# Designing a minibinder against DinB

The target is the damage-inducible protein DinB from *Microvenator marinus*.

Target sequence: MNEIWEKQAAYNAWMNSRLYELCSALSDEDRKADQGAFFGSVHNTLAHLLLTDLIWMRRLTGDHDVYRFENDAGELVSNPGLDTVLYEDFSKMWARRVTLDEQISEWVKGLEPGAAGRDVGYANMSGKTFSHPLWWAVTHLFNHQTHHRGQLATLLAQMGQDFGTTDLIAHLRINK

Starting binder: MRLRGYSRAELLEKFRELRKFISPKMVDRFFDHVRRLLKRRGAGDGSSEEEFLDAFAVVLERKLDELDSI

Here is the predicted structure of the unmutated complex.
């Protein structure tokens, strides 16, 4: 299980780096333009991915200081909503994404054998409680990333951006 | 009209719950999505209440699914 998640974490970081690099070629106005996507814009989609990863890492680790909700000014954000944008500054959001991906990778590497089968308990954003194996949450985290990156890739392609291959298997073959 | 097993009153209650967790900007986006779905279905500005409520329910379900996942 740890090897699978280490590979998924590496793929996650690799894709985020490439997509943020492509997004950096857009003006701030173009990143923030409402394209009709689920979260509206390229920027808001990236912001959602960052926020949801922070929410999950807080649940899975209990470390609300490492995975704190900060805004552009370094201020703590209380009770973020579904579409909360922590960073309006793209460069600050990118810096946080890089750090978070490193933290997720380190966390996955540090998981002990058998961790996948242990139950985790939490309340979702609306206050509903759940209890299930850890691997459900970890699998969801990476799957949720891939889902919204697919939306983002479509937006970028429509804007004329070429980001090359996105396939997990291509990444795995290159980084044996 | 497709009610997805909910009455008009139940749909409005679920939307009120969603609104607790989204910005005014996303409320605007929600209704933009409803309008786009109606247009794709050929209803446009002349849609019936039933056509509107079904499109509303589809968009609402999508947003609630994302909310429930986090």
């Amino acid at each position: 299980m740890n090897e699978i998640w280490e590979k998924q974490a590496a793929y996650n970081a690799w894709m985020n780096s490439r997509l943020y690099e492509l997004c950096s070629a857009l003006s701030d106005e173009d990143r923030k333009a409402d394209q009709g996507a689920f979260f509206g814009s390229v920027h808001n989609t990236l912001a959602h991915l960052l926020l949801t990863d922070l929410i999950w890492m807080r649940r899975l680790t209990g470390d609300h200081d490492v995975y704190r909700f900060e805004n552009d000014a370094g201020e703590l954000v209380s009770n973020p909503g579904l579409d909360t944008v922590l960073y309006e500054d793209f460069s600050k959001m990118w810096a946080r994404r890089v750090t978070l991906d490193e933290q997720i990778s380190e966390w996955v590497k540090g998981l002990e054998p058998g961790a996948a089968g242990r139950d985790v308990g939490y309340a979702n954003m609306s206050g509903k409680t759940f209890s299930h194996p850890l691997w459900w949450a970890v699998t969801h985290l990476f799957n949720h990333q891939t889902h919204h990156r697919g939306q983002l890739a479509t937006l970028l392609a429509q804007m004329g951006q070429d980001f090359g291959t996105t396939d997990l298997i291509a990444h795995l073959r290159i980084n044996k | 009209m497709r009610l997805r097993g909910y009455s008009r009153a139940e749909l409005l209650e679920k939307f009120r719950e969603l609104r607790k967790f989204i910005s005014p900007k996303m409320v605007d986006r929600f209704f933009d999505h409803v309008r786009r779905l109606l247009k794709r279905r050929g209803a446009g500005d002349g849609s019936s209440e039933e056509e509107f409520l079904d499109a509303f329910a589809v968009v609402l379900e999508r947003k609630l699914d994302e909310l429930d996942s986090i």

All structures and binding effects here are predictions from modelled interfaces, not measurements.

## Phe21→Tyr + Asp68→Arg

Binder Phe21 rests against target Met125 and Ser126, and Asp68's backbone hydrogen-bonds to target Asn124. How does this variant stack up against the start?

Far behind in predicted binding. No reliable bound arrangement emerges, so contacts cannot explain the loss.

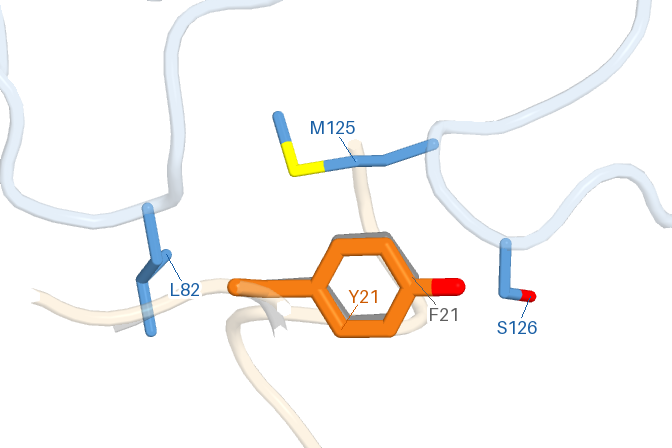
Phe21→Tyr beside target Leu82, Met125 and Ser126, with the old side chain gray, the new one orange and target residues blue. Throughout, dashed lines are the polar contacts of just the one model drawn; a bond that most other predictions lack is treated as absent in the text.

## Phe21→Tyr + Leu67→Met

Leu67, in the binder's third helix, touches target Leu82 and Met125. What happens to predicted affinity when it changes along with Phe21?

It falls. Tyr21 keeps phenylalanine's contacts, but Met67 loses target Leu82. Flexible methionine may fill this greasy spot less well, though either substitution could be responsible.

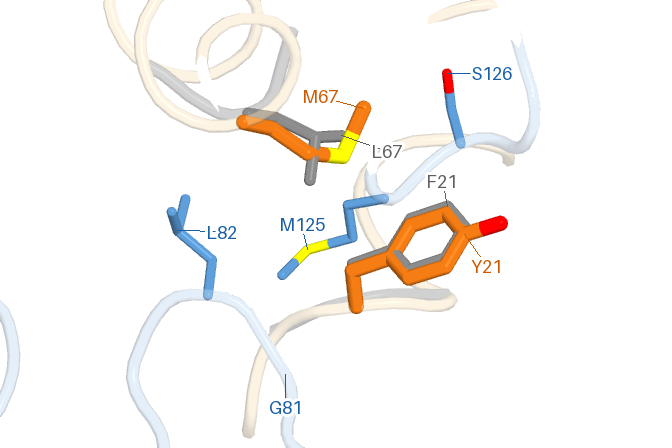
Phe21→Tyr + Leu67→Met near target Leu82, Met125 and Ser126.

## Arg29→Ala + Leu67→Met

Arg29, in the binder's second helix, forms a salt bridge with target Asp34 and lies against Phe39 and Gly40. What's the verdict on shortening it while Leu67 becomes methionine?

Strongly unfavourable, with much weaker predicted binding. The model finds no convincing placement, leaving the cause unclear.

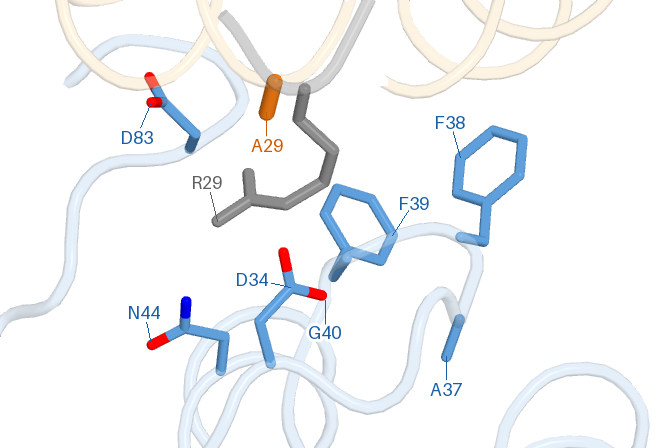
Arg29→Ala near target Asp34, Phe39 and Gly40.

## Met26→Phe + Ile70→Val

Binder Met26 touches target Phe39, Leu82 and Asp83, while the terminal Ile70 meets target Thr52, Leu82 and Met125. Where does this pair place the design?

Ahead in predicted binding, so it becomes the best design so far. Phe26 trades target Leu82 for Phe38. Val70 sits against target Thr52 and Ile55, keeping backbone hydrogen bonds to Arg59 and Met125, and binder Ser69 gains one to target His140. The smaller valine may seat the tail better, but the credit cannot be divided.

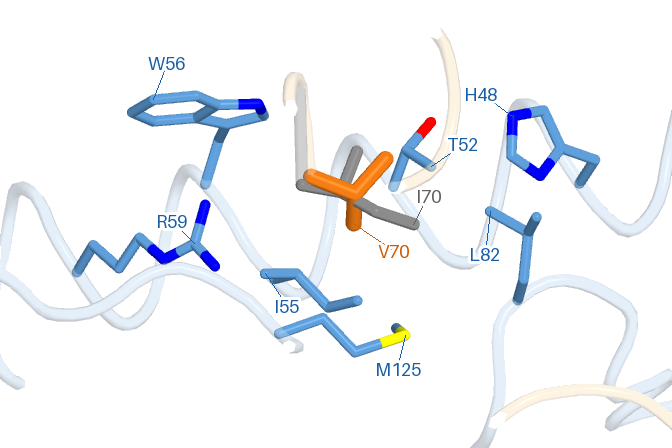
Ile70→Val among target Thr52, Ile55, Arg59 and Met125.

## Arg29→Glu + Glu66→His

Binder Arg29 now pairs with target Asp83, and Glu66 hydrogen-bonds to target His48, His144 and His148. How does predicted affinity respond to replacing both?

It holds roughly steady, and neither substitution is kept. Glu29 brings like charge near target Asp34, while His66 still bonds to His48 and His148. Histidine may be an adequate polar stand-in, and position 29 apparently need not be positive.

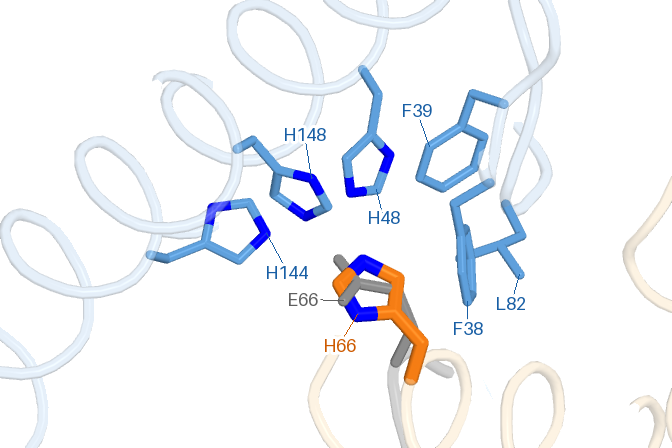
Glu66→His facing target His48, His144 and His148.

## Phe26→Leu + Lys63→Tyr

Binder Phe26 touches target Phe38, Phe39 and Asp83, and Lys63 also leans on Phe38. Is exchanging them favourable?

Yes, predicted binding improves, and both carry forward. Leu26 retains only target Asp83, Tyr63 lies against Phe38, and binder Arg29 now bonds to target Asp34 and the backbone of Ala37 and Phe38. Tyrosine's ring plausibly suits the aromatic Phe38, though its effect is not isolated.

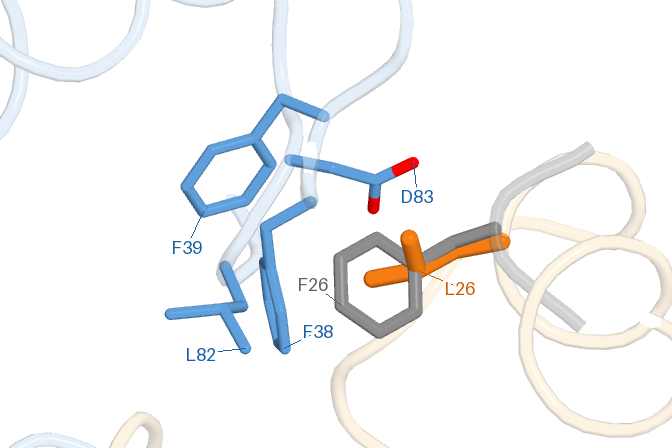
Phe26→Leu near target Phe38, Phe39 and Asp83.

## Arg29→Thr + Arg36→Gln

Binder Arg29 holds those new bonds, whereas Arg36 has no lasting target contact. How does this variant compare with the best design so far?

Roughly level in predicted binding, so it is set aside. Both new residues merely graze the target, but binder Leu26 gains target Phe39 and His33 bonds to target Ala37's backbone. These neighbours may compensate for the arginine.

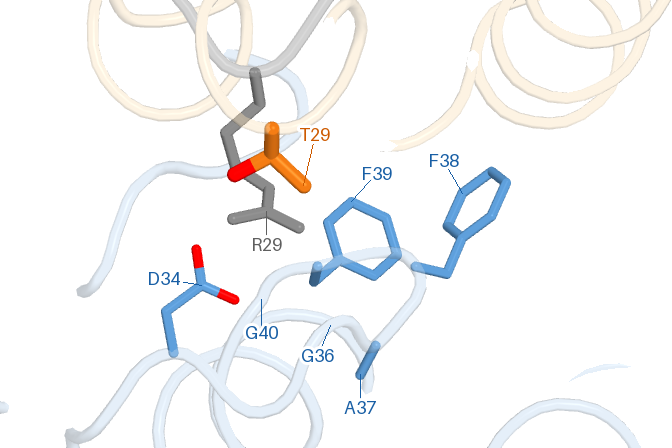
Arg29→Thr beside target Asp34, Ala37, Phe38 and Gly40.

## Arg62→Tyr + Val70→Gln

Binder Arg62 touches target Phe38, and Val70 nestles against target Thr52, Ile55 and Met125. What do these substitutions do to predicted affinity?

It drops. Tyr62 still meets Phe38, while Gln70 swaps Ile55 for Leu82. A longer, polar side chain may suit this largely nonpolar site poorly, though Tyr62 could contribute.

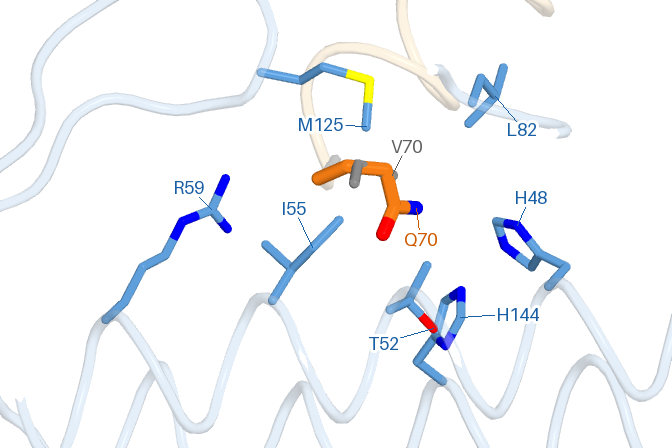
Val70→Gln among target Thr52, Ile55, Leu82 and Met125.

## Phe21→His + Val58→Asp

Binder Phe21 lies on target Met125 and Ser126, its backbone bonded to Leu82, while Val58 makes no steady contact. What's the verdict here?

Neutral: predicted binding is about unchanged, and neither is adopted. His21 preserves those contacts and Asp58 stays clear of the target, suggesting that another compact ring can serve at 21.

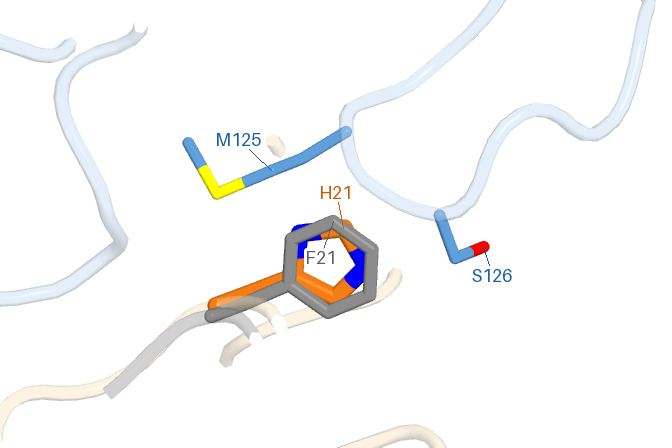
Phe21→His against target Met125 and Ser126.

## Phe21→Asn + Glu66→Phe

Binder Glu66 currently hydrogen-bonds to target His48 and touches Phe38 and Leu82. How does the design fare with a ring there and none at 21?

It falls behind in predicted binding. Phe66 touches target Phe38, Phe39 and His48, but its side chain cannot hydrogen-bond, and Asn21 loses target Ser126. Either loss may matter.

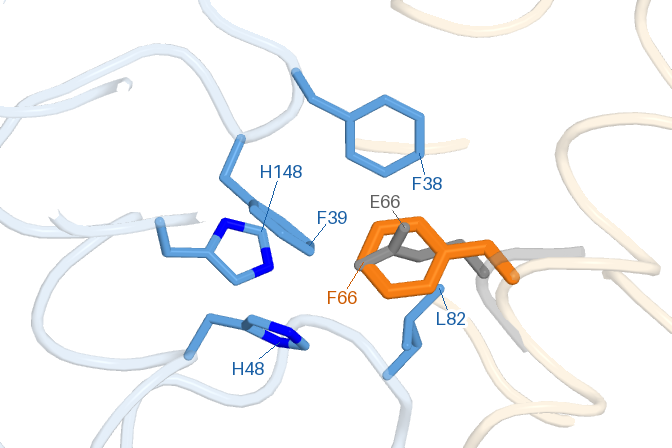
Glu66→Phe near target Phe38, Phe39 and His48.

## Glu66→Asp + Val70→Leu

Binder Glu66 reaches target His48, and Val70 reaches Ile55. How does predicted affinity change when the first shrinks by a carbon and the second grows by one?

It falls sharply. Asp66 loses the His48 bond, and Leu70 meets Leu82 instead of Ile55. Both keep their chemical character, so length and shape probably matter at one or both sites.

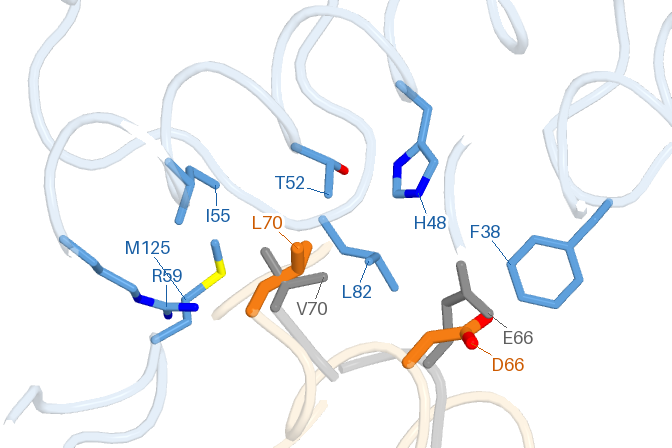
Glu66→Asp + Val70→Leu near target His48, Thr52, Ile55 and Leu82.

## His33→Tyr + Asp68→Ser + Ser69→Gly

Binder His33 brushes target Phe38, Asp68 forms a salt bridge with target Lys128, and Ser69 skims target Trp56 and His140. Does replacing them pay off?

No, predicted binding is much weaker, although Tyr33 bonds to the target backbone from Gly36 to Phe38, and Gly69 to Trp56 and His140. Ser68 gives up the salt bridge and glycine may loosen the helix end, perhaps outweighing those gains.

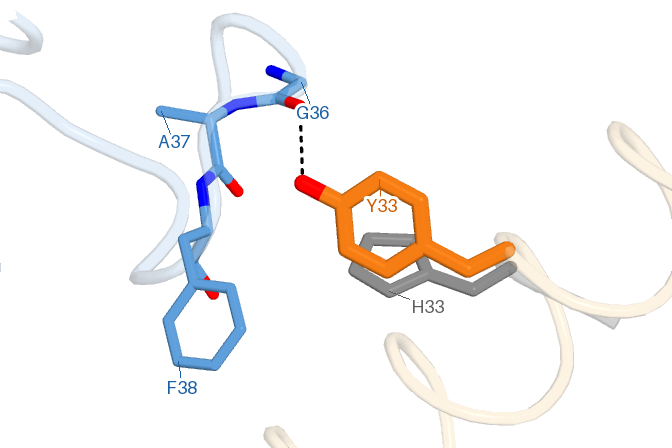
His33→Tyr beside target Gly36, Ala37 and Phe38.

## Ile22→Tyr + Arg62→Tyr

Ile22, in a binder loop, touches target Leu82, and Arg62 touches target Phe38. How do tyrosines measure up?

Far behind in predicted binding. Each keeps its predecessor's partner, and although binder Arg29 loses its bond to target Phe38, the contacts do not explain so large a drop.

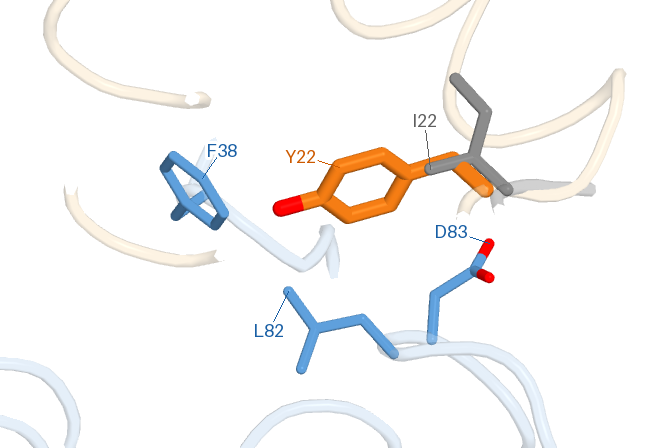
Ile22→Tyr near target Phe38, Leu82 and Asp83.

## Glu66→Pro + Val70→Lys

Binder Glu66 bonds to target His48, and Val70 sits by target Thr52 and Ile55. Which way does predicted affinity move with this pair?

Steeply down. Pro66 loses the His48 bond and probably distorts the helix. Lys70 bonds to target His144 but leaves Ile55, bringing charge into a mostly nonpolar site.

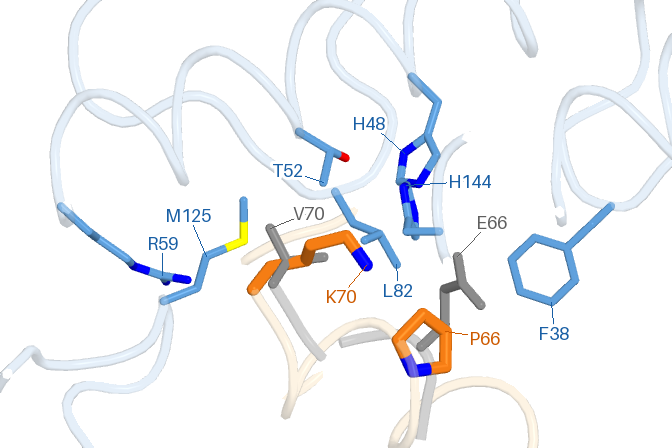
Glu66→Pro + Val70→Lys near target His48, Thr52 and His144.

## Phe21→Tyr + Leu26→Arg + Arg29→Ala

Binder Phe21 touches target Met125 and Ser126, Leu26 touches target Asp83, and Arg29 grips the target loop from Asp34 to Gly40. What's the verdict on this trio?

Very unfavourable for predicted binding. Tyr21 keeps its contacts and Arg26 bonds to target Phe38's backbone, but Ala29 loses touch. Alanine may be too small, though Tyr21 also recurs in weaker variants.

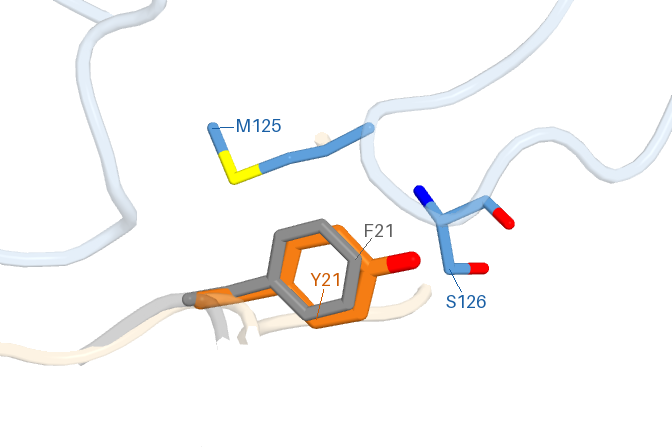
Phe21→Tyr against target Met125 and Ser126.

## Arg29→Val + Asp32→Arg + Ser47→Pro

Binder Arg29 supplies the salt bridge to target Asp34, while Asp32 and Ser47 have no regular partner. How does this variant stack up?

Ahead in predicted binding, making it the best design so far. Arg32 takes over the salt bridge, Val29 rests on target Gly40, and Pro47 remains away from the interface. Binder His33 and Tyr63 gain bonds to the backbone of target Ala37 and Phe38, respectively. Moving the positive charge a helical turn along may let this loop settle better, although no substitution is tested alone.

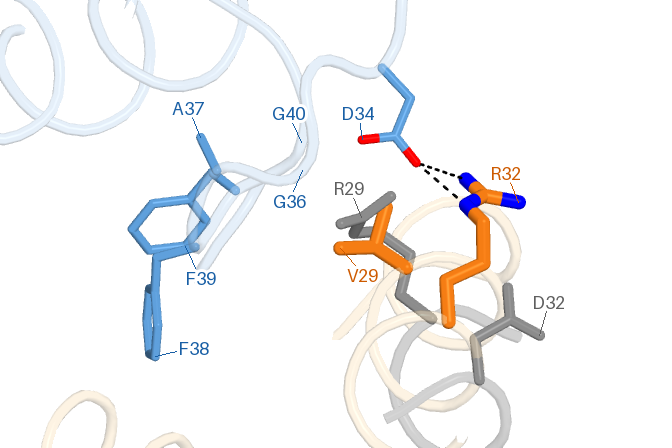
Arg29→Val + Asp32→Arg beside target Asp34, Ala37 and Gly40.

## Val29→Gly + Tyr63→Ile + Leu67→Pro

Binder Val29, Tyr63 and Leu67 touch target Gly40, Phe38 and Met125, respectively. What becomes of predicted affinity when all are replaced?

It plunges, and no dependable complex emerges. Glycine and proline both tend to destabilise helices, which is a possible cause.

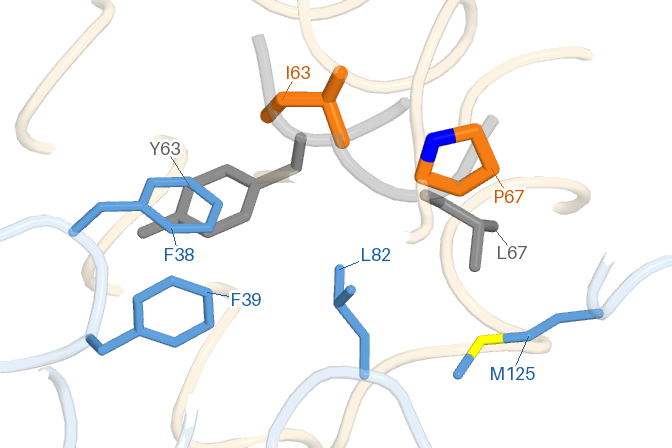
Tyr63→Ile + Leu67→Pro near target Phe38, Phe39 and Met125.

## His33→Val + Tyr63→Phe

Binder His33 and Tyr63 hydrogen-bond to the backbone of target Ala37 and Phe38. Are nonpolar replacements favourable?

No, predicted binding weakens greatly. Val33 loses contact, Phe63 still touches Phe38 but lacks the bonding hydroxyl, and binder Glu66 loses its bond to target His144. The polar groups likely help anchor the loop, though their shares cannot be separated.

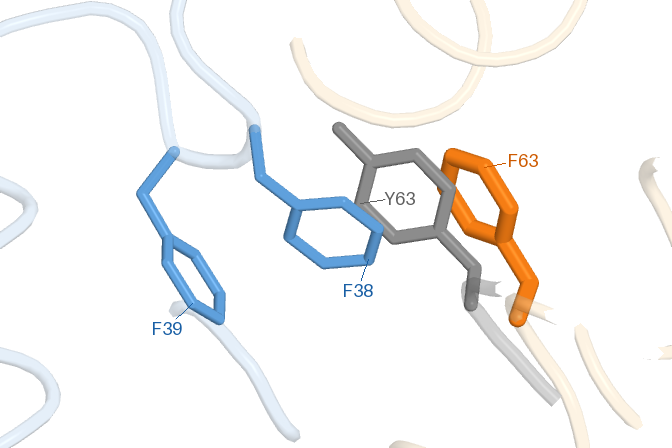
Tyr63→Phe beside target Phe38 and Phe39.

## What does DinB want from a binder?

The best design overall is predicted to bind far better than the start. It carries Met26→Leu + Arg29→Val + Asp32→Arg + Ser47→Pro + Lys63→Tyr + Ile70→Val.

Final binder: MRLRGYSRAELLEKFRELRKFISPKLVDVFFRHVRRLLKRRGAGDGPSEEEFLDAFAVVLERYLDELDSV

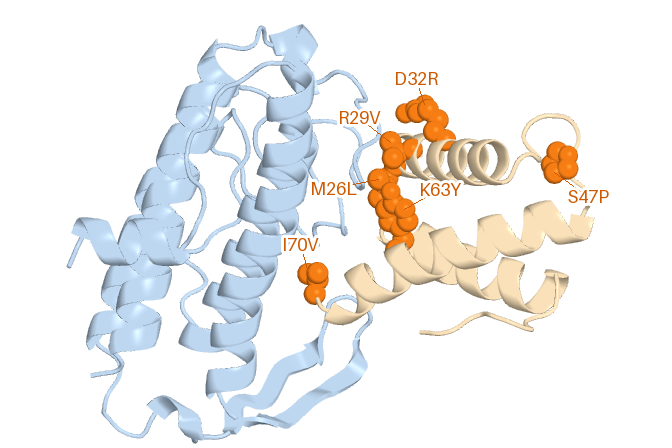
The final complex, with the target pale blue, the binder pale orange and side chains that differ from the start as orange spheres.

Along the target loop from Asp34 to Gly40, the predictions favor a positive charge facing Asp34 (Arg32), hydrogen-bond donors for the exposed backbone (His33 and Tyr63), and modest hydrophobic side chains at binder positions 26 and 29.

For the target's histidine cluster, they favor a polar residue at 66 long enough to reach His48, preferably glutamate. At the binder's tail, they favor Asp68 opposite target Lys128 and a compact valine at 70 against target Thr52 and Ile55. Around target Leu82 and Met125, they favor a ring at 21 (phenylalanine or histidine), with Ile22 and Leu67.

Variants with tyrosine at 21 or 62, alanine at 29, longer side chains at 70, or glycine or proline introduced into the contacting helices all fare worse in the predictions. Because every step combines substitutions, these are patterns to be wary of rather than individually proven effects.